Engineer: The target is a Sel1 repeat family protein from Butyrivibrio: MTNAEEMFMKGNLKEAFNIFLSLAQQGDGRAMYFLALYYALGLGDIDFPDDVLAGKLLSKGAEAGDLLARLNTAYAFEPESHEFTAAINDLFDKIKDLADSGDIFAQNEIADLYMNGWGTAKDLEKGLSILKSCSEKGLWLSSYRLAQYYDSLETGEGQKESMFWLHKAADQGCEKAEVVIKVMELLED

The starting design is a 66-residue minibinder: GPKTAKQLRAEVEALSVRFTHLFLLSGYPASDSPAVRAEYLVVKEELIALIFEYKEVKRREEEAAQ

The two are predicted to dock like this:
Amino acid sequence: MTNAEEMFMKGNLKEAFNIFLSLAQQGDGRAMYFLALYYALGLGDIDFPDDVLAGKLLSKGAEAGDLLARLNTAYAFEPESHEFTAAINDLFDKIKDLADSGDIFAQNEIADLYMNGWGTAKDLEKGLSILKSCSEKGLWLSSYRLAQYYDSLETGEGQKESMFWLHKAADQGCEKAEVVIKVMELLED
Amino acid sequence: GPKTAKQLRAEVEALSVRFTHLFLLSGYPASDSPAVRAEYLVVKEELIALIFEYKEVKRREEEAAQ
């Protein structure tokens, strides 16, 4: 794992952005994948998400050979479309090999493939277990994704679980989650 | 008549759930949209204002009880 990736995991998002920008200018496809996350999620100094720029960065990252960028370009297709299915089936084993080699960002990405049955049989428990393992290793992206999953259940129990994972993401350096937690903390005496 | 601290607390809690939901929707491409982002910003401002109203009413009720 590179120094920029370690900074990203620790929530040092503004400094990591500058390093990713420099690496992307040198043709680093993984750096383009990370820059796309900044624009898609509004990280660091990005006040307004920019899905068009994120998509362009993912396309360039895919062209530069990054498997995670290539996976994310596939998400532009509709999930049940022929184009989506073909792209995912071509990628699943490659992403799995990357995740099995210890790439935590590939581990984070493959969890959704299991949870949704994309390129593999649907296995919600396996996907959630992978996200929890990534979260235990300090990856706020995985804690944030768990918060999204439990919120999507639209139940009181899900909302409580979602808040647990959102707090964890904030503690791990997710700057946007910290803002949300601080607003909620205004209520506390 | 004017709302009590207890009533305002319940309203804050309900709006907090909606605020968090909108935040999480805005971070997932399948559920994000300009409309979601716009509502998130409005609800954030409303929640902050409602929290301060709650805290002011709570402070006044506590002073009246001393």

How does it sit?

Analyst: The structures and binding changes are all a model's predictions, not measurements. The binder lays two helices against the target. On the first, F19 covers target V180, V183 and M184, F23 sits among target Y144, L166, K176, A177 and V180, and L24 meets target Y144, A147, Q148 and D151. The second runs from target P49 and D51 to L186 and L187.

Engineer: Is predicted binding stronger or weaker with F19L/F23Q?

Analyst: Much weaker, so the start stays. No reliable pose emerges. Removing both rings from a largely nonpolar surface probably costs packing, but this round cannot separate the mutations.

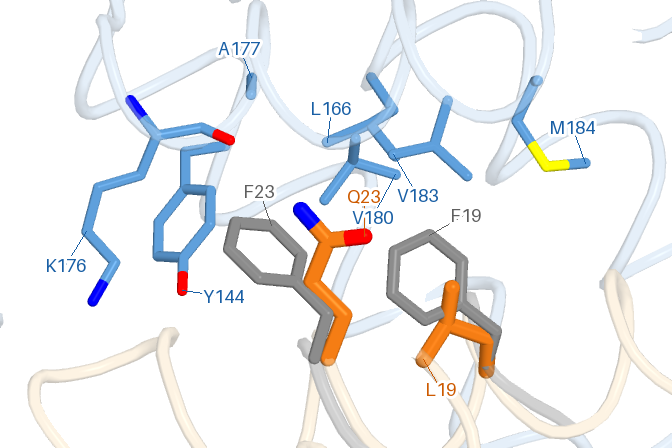
F19L/F23Q overlaid on the earlier pose near target Y144, L166 and V180, with old side chains gray, new ones orange and target residues blue. The close-ups each come from a single predicted structure, whose polar contacts are dashed; a bond that most other predictions lack is treated as absent in the text.

Engineer: Any predicted binding penalty from F19S/Y28S?

Analyst: None, and no bonus either, so neither is kept. Binder S19 loses the ring's contacts, S16 leaves target M184, and loop residue 28 now only grazes target Q148. F19 may be dispensable, unless the mutations offset each other.

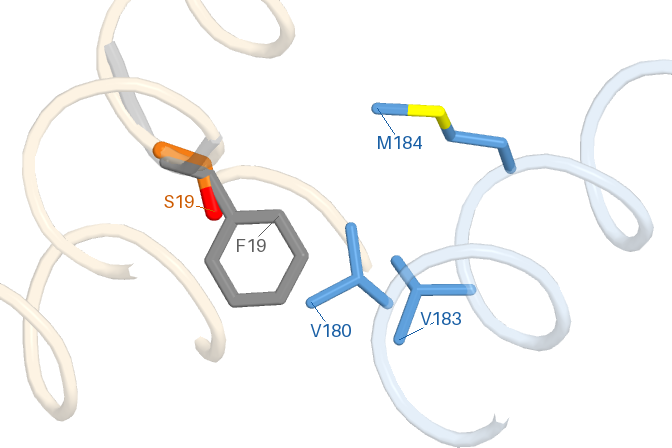
F19S beside target V180, V183 and M184.

Engineer: Evaluate P34R: a better, worse or equivalent predicted binder?

Analyst: Better, and it becomes the best design so far. Neither proline nor arginine at this second-helix position holds a steady contact with the target, so the contacts don't explain the gain.

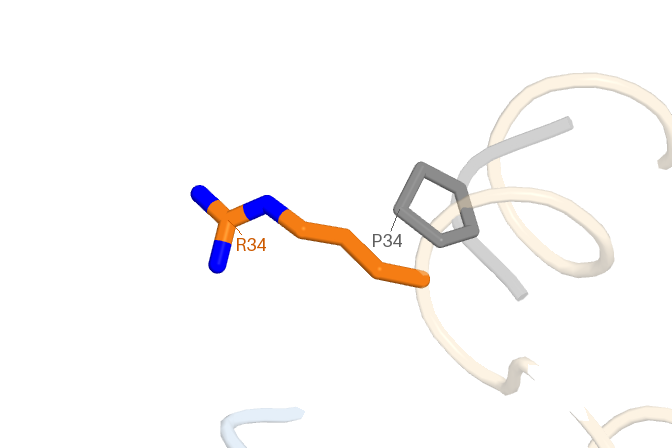
P34R, with no target residue near enough to draw.

Engineer: Add E13D/Y28N. Is modelled binding stronger or weaker?

Analyst: Much stronger, and both carry forward. Binder position 13 has no steady contact before or after, and N28 only brushes target Q148, where tyrosine packed. Elsewhere, binder S33 gains target P49, R34 gains target F48, and R37 hydrogen-bonds to the target's L41 backbone. The second helix may settle better, though neither mutation can be credited alone.

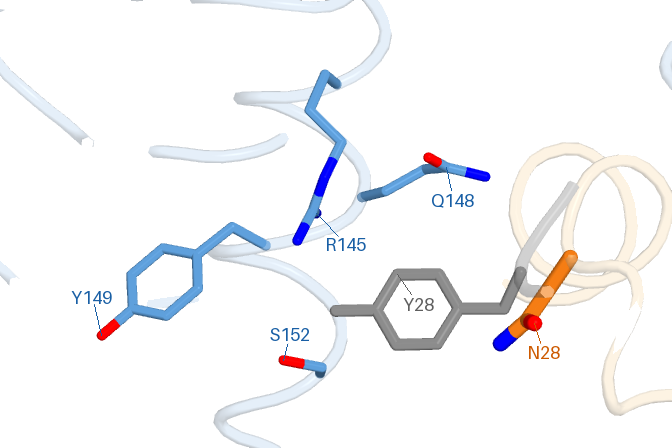
Y28N near target R145, Q148, Y149 and S152.

Engineer: Does L24W/G27L carry a predicted binding penalty?

Analyst: Yes, a large one, so it is dropped. Tryptophan keeps leucine's neighbors and reaches target L166, while binder L27 rests on target Y144. However, binder T20 loses target M163, and H21 loses its packing and hydrogen bond with target D151. The added bulk plausibly levers the first helix away.

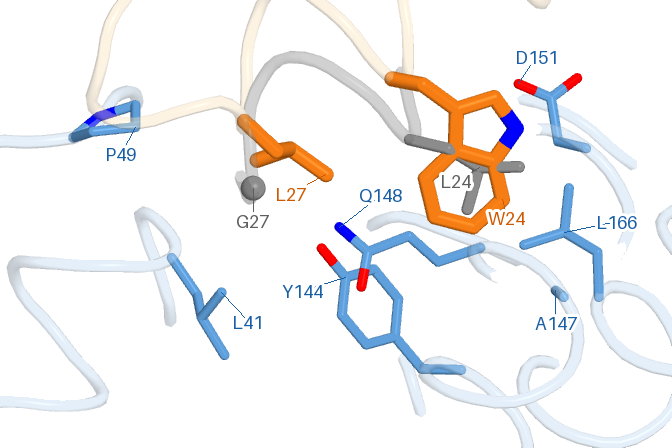
L24W/G27L among target Y144, Q148, D151 and L166.

Engineer: How does F19V/F23Y rate as a predicted binder?

Analyst: Far worse than the best design so far, with no dependable pose. Since serine is tolerated at binder position 19, suspicion falls on F23Y, whose hydroxyl may be hard to bury. That remains an inference, as valine also suits helices poorly.

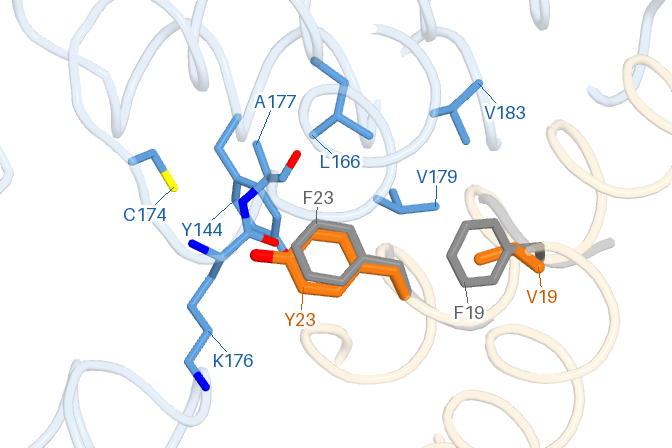
F19V/F23Y near target Y144, L166, K176 and V183.

Engineer: Pick the word for computed binding with S31K/R34N: stronger or weaker?

Analyst: Neither; about equal, and the pair is not kept. Binder K31 loses serine's faint touch on target D51. N34 gives up arginine's packing on target F48 and its hydrogen bond to the P49 backbone, and binder S33 and R37 shed contacts too. These particular contacts seem to add little.

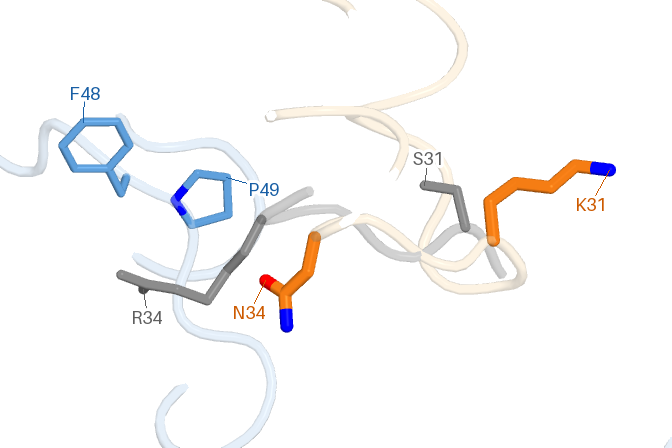
S31K/R34N beside target F48 and P49.

Engineer: Any expected cost to binding from S33R/R37Y?

Analyst: None; it's a bonus, giving a new best design so far. Binder S33 meets only target P49, whereas R33 also reaches A40 and forms a salt bridge with D51. Binder R37 lies near the target's similarly charged K176. Tyrosine gives up arginine's backbone hydrogen bonds but stays on target F48 and P49 and hydrogen-bonds to that lysine. The new charge pair, the relieved repulsion or both could be responsible.

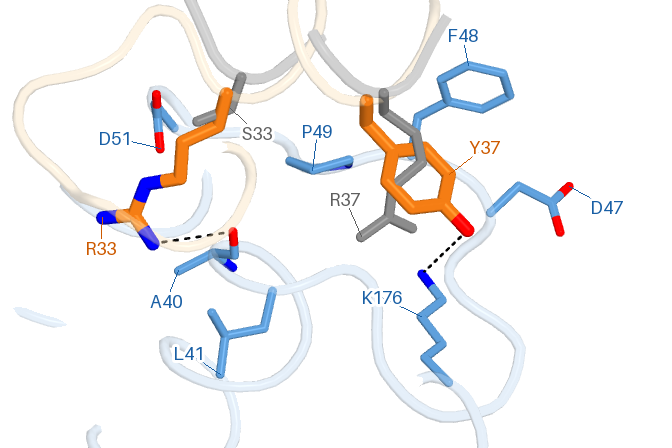
S33R/R37Y with target F48, P49, D51 and K176.

Engineer: Evaluate F23I/R33Y: better, worse or equivalent in predicted binding?

Analyst: Far worse, so it is discarded. Binder I23 still packs against target K176 and V180, but loses L166 and A177 and meets Y144 only through a backbone hydrogen bond. Binder Y33 loses the salt bridge to target D51, and Y37 its hydrogen bond to target K176. Isoleucine probably underfills the ring's pocket, though both mutations may contribute.

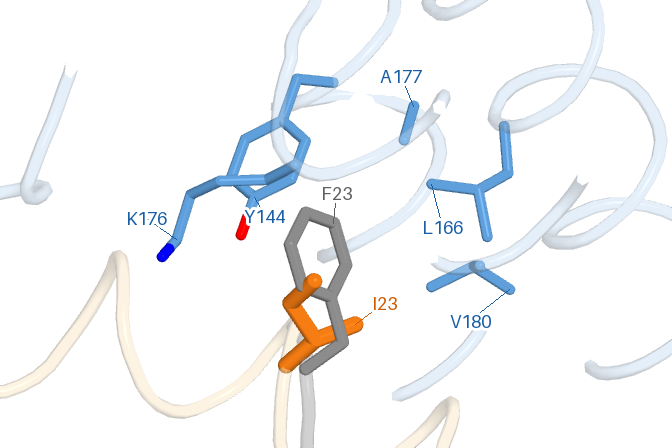
F23I among target Y144, L166, K176, A177 and V180.

Engineer: Does S31T strengthen or weaken modelled binding?

Analyst: Neither, so serine stays. Both small hydroxyl side chains merely skim target D51 from the binder's loop, apparently leaving the extra methyl group little to do.

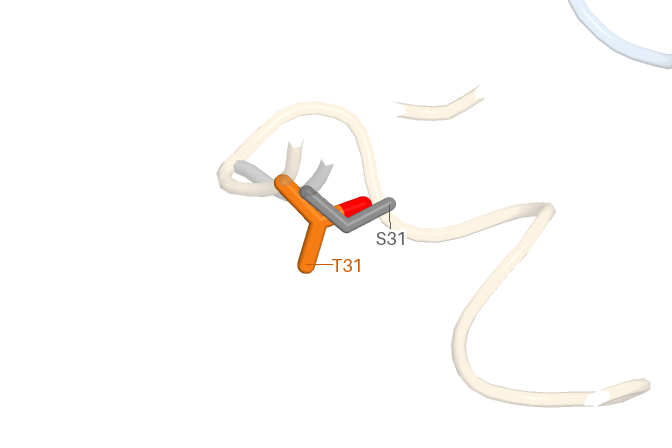
S31T, with no target residue within drawing range.

Engineer: Is a binding penalty predicted for K44F?

Analyst: Yes, and lysine stays. On the second helix, K44 lies against target V183, and phenylalanine adds V179. But binder Y37 stops packing on target K176, and I48 leaves target L186. The rigid ring may gain its local contact by disturbing the rest of the helix.

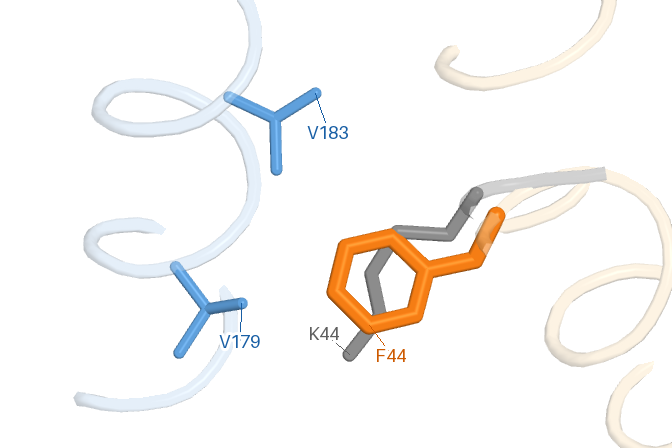
K44F against target V179 and V183.

Engineer: Is T20V/R33N a better, worse or equivalent predicted binder?

Analyst: Equivalent, and it is not adopted. Binder V20 covers target M163 as threonine does. N33 loses target A40 but keeps P49, and trades the salt bridge with D51 for a hydrogen bond. A neutral polar partner may therefore be enough for that aspartate.

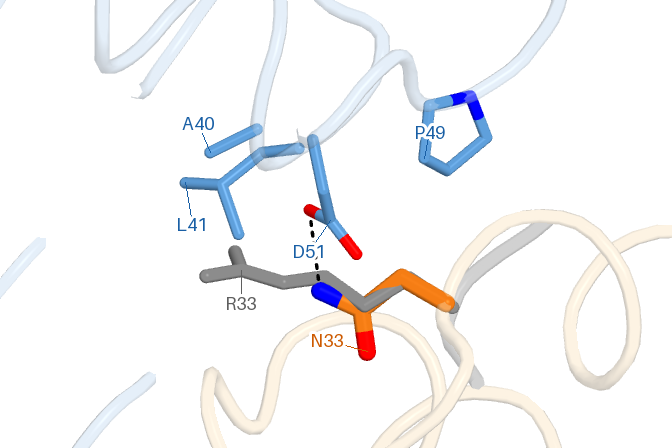
R33N near target A40, L41, P49 and D51.

Engineer: And T20V/V36T: stronger or weaker computed binding?

Analyst: About equal, leaving the best design so far unchanged. Binder position 36 has no steady target contact either way. V20 again holds target M163, suggesting that the branched shape it shares with threonine matters more than the hydroxyl.

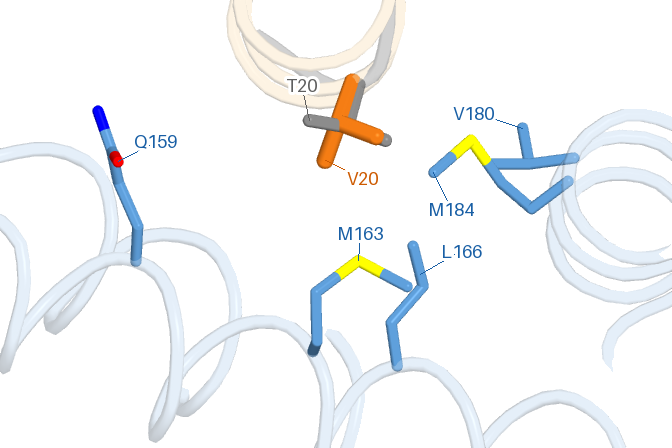
T20V with target Q159, M163 and M184.

Engineer: Any predicted loss of binding from T20S/S26Y?

Analyst: Yes, so neither is kept. Binder S26 hardly reaches target A40, while tyrosine packs against target L41 and P49 and hydrogen-bonds to the L41 and G42 backbone. Yet binder S20 only grazes target M163, and S16 and F19 both leave target M184. The missing methyl group, a shift forced by tyrosine or both could loosen the first helix.

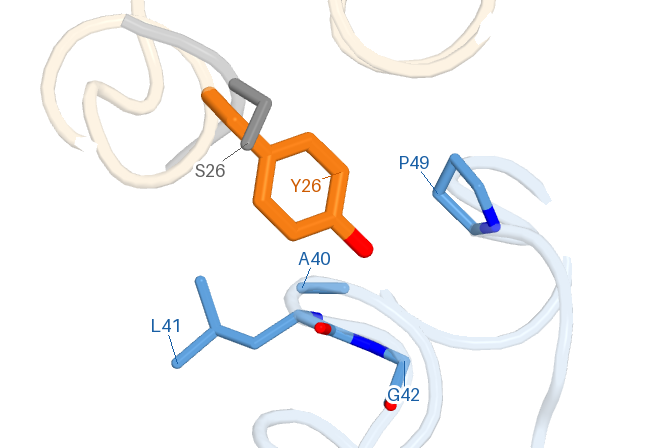
S26Y beside target A40, L41, G42 and P49.

Engineer: How does S31K alone rate for expected binding?

Analyst: Equivalent, so serine remains. Lysine could in principle pair with target D51, but like serine it makes only glancing contact. An opposite charge nearby does not guarantee a salt bridge.

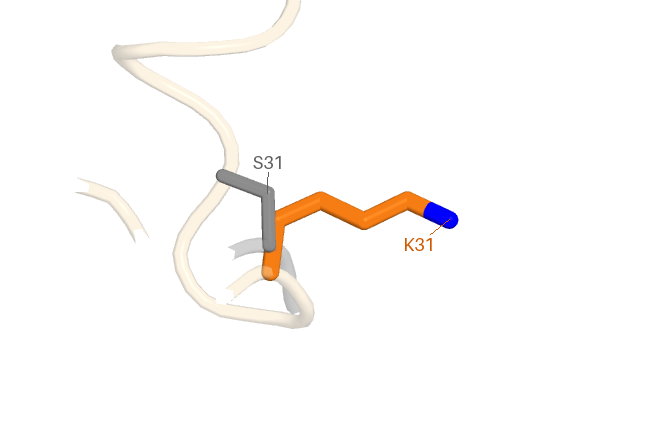
S31K, with no target residue close enough to show.

Engineer: Is predicted binding stronger or weaker with L24E?

Analyst: Much weaker, and leucine stays. Glutamate gains hydrogen bonds, including one to target S162, but loses leucine's packing on target Y144 and brings a negative charge close to target D151. Repulsion and the cost of partly burying a charge probably outweigh the new bonds.

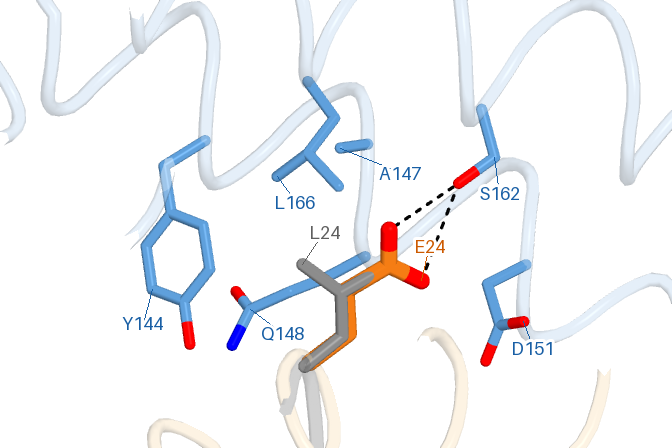
L24E among target Y144, Q148, D151 and S162.

Engineer: Any modelled binding penalty from V17P/T20V?

Analyst: None, and no bonus, so it is not kept. Binder V20 retains target M163, while P17 only brushes target Q159, where valine packed. Proline usually strains a helix, and the contacts don't explain why it is tolerated here.

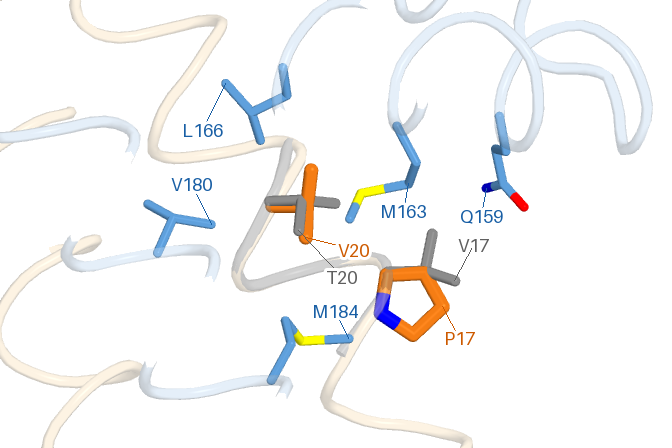
V17P/T20V near target Q159, M163 and M184.

Engineer: Which design is best overall?

Analyst: The one carrying E13D/Y28N/S33R/P34R/R37Y, predicted to bind far better than the start, with a confidently modelled interface: GPKTAKQLRAEVDALSVRFTHLFLLSGNPASDRRAVYAEYLVVKEELIALIFEYKEVKRREEEAAQ

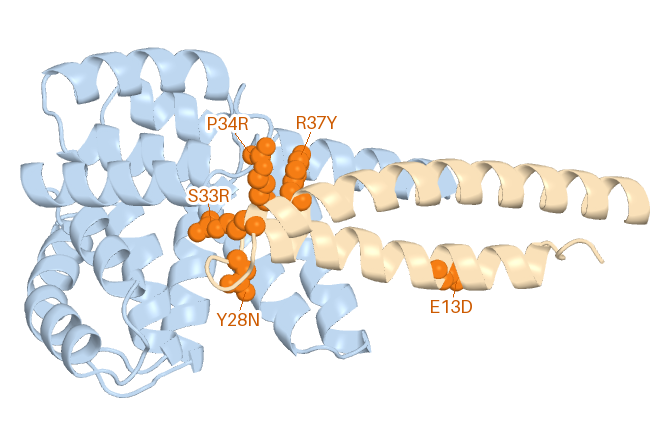
The whole final complex, with the target pale blue, the binder pale orange and side chains that differ from the start as orange spheres.

Engineer: What does this target want from a binder?

Analyst: The predictions favor closely fitted nonpolar side chains on the first helix: phenylalanine at 23 between target Y144, L166 and V180, and leucine at 24 against target Y144 and A147. Threonine or valine at 20 covers target M163, and binder H21 hydrogen-bonds to target D151.

On the second helix, they favor arginine or asparagine at 33 facing target D51, together with tyrosine at 37 between target F48, P49 and K176. Binder L47, I48, I51, F52 and Y54 cover the target's hydrophobic V183, L186 and L187, though no round varies them. E13D/Y28N and P34R help for less evident reasons, while position 31 is permissive.

The predictions disfavor a negative charge at binder position 24, added bulk at 24 and 27 together, phenylalanine at 44, and T20S/S26Y. Every variant replacing F23 also fares far worse, although each carries a second mutation. Above all, they argue against enlarging a side chain for a new contact when established contacts are lost elsewhere.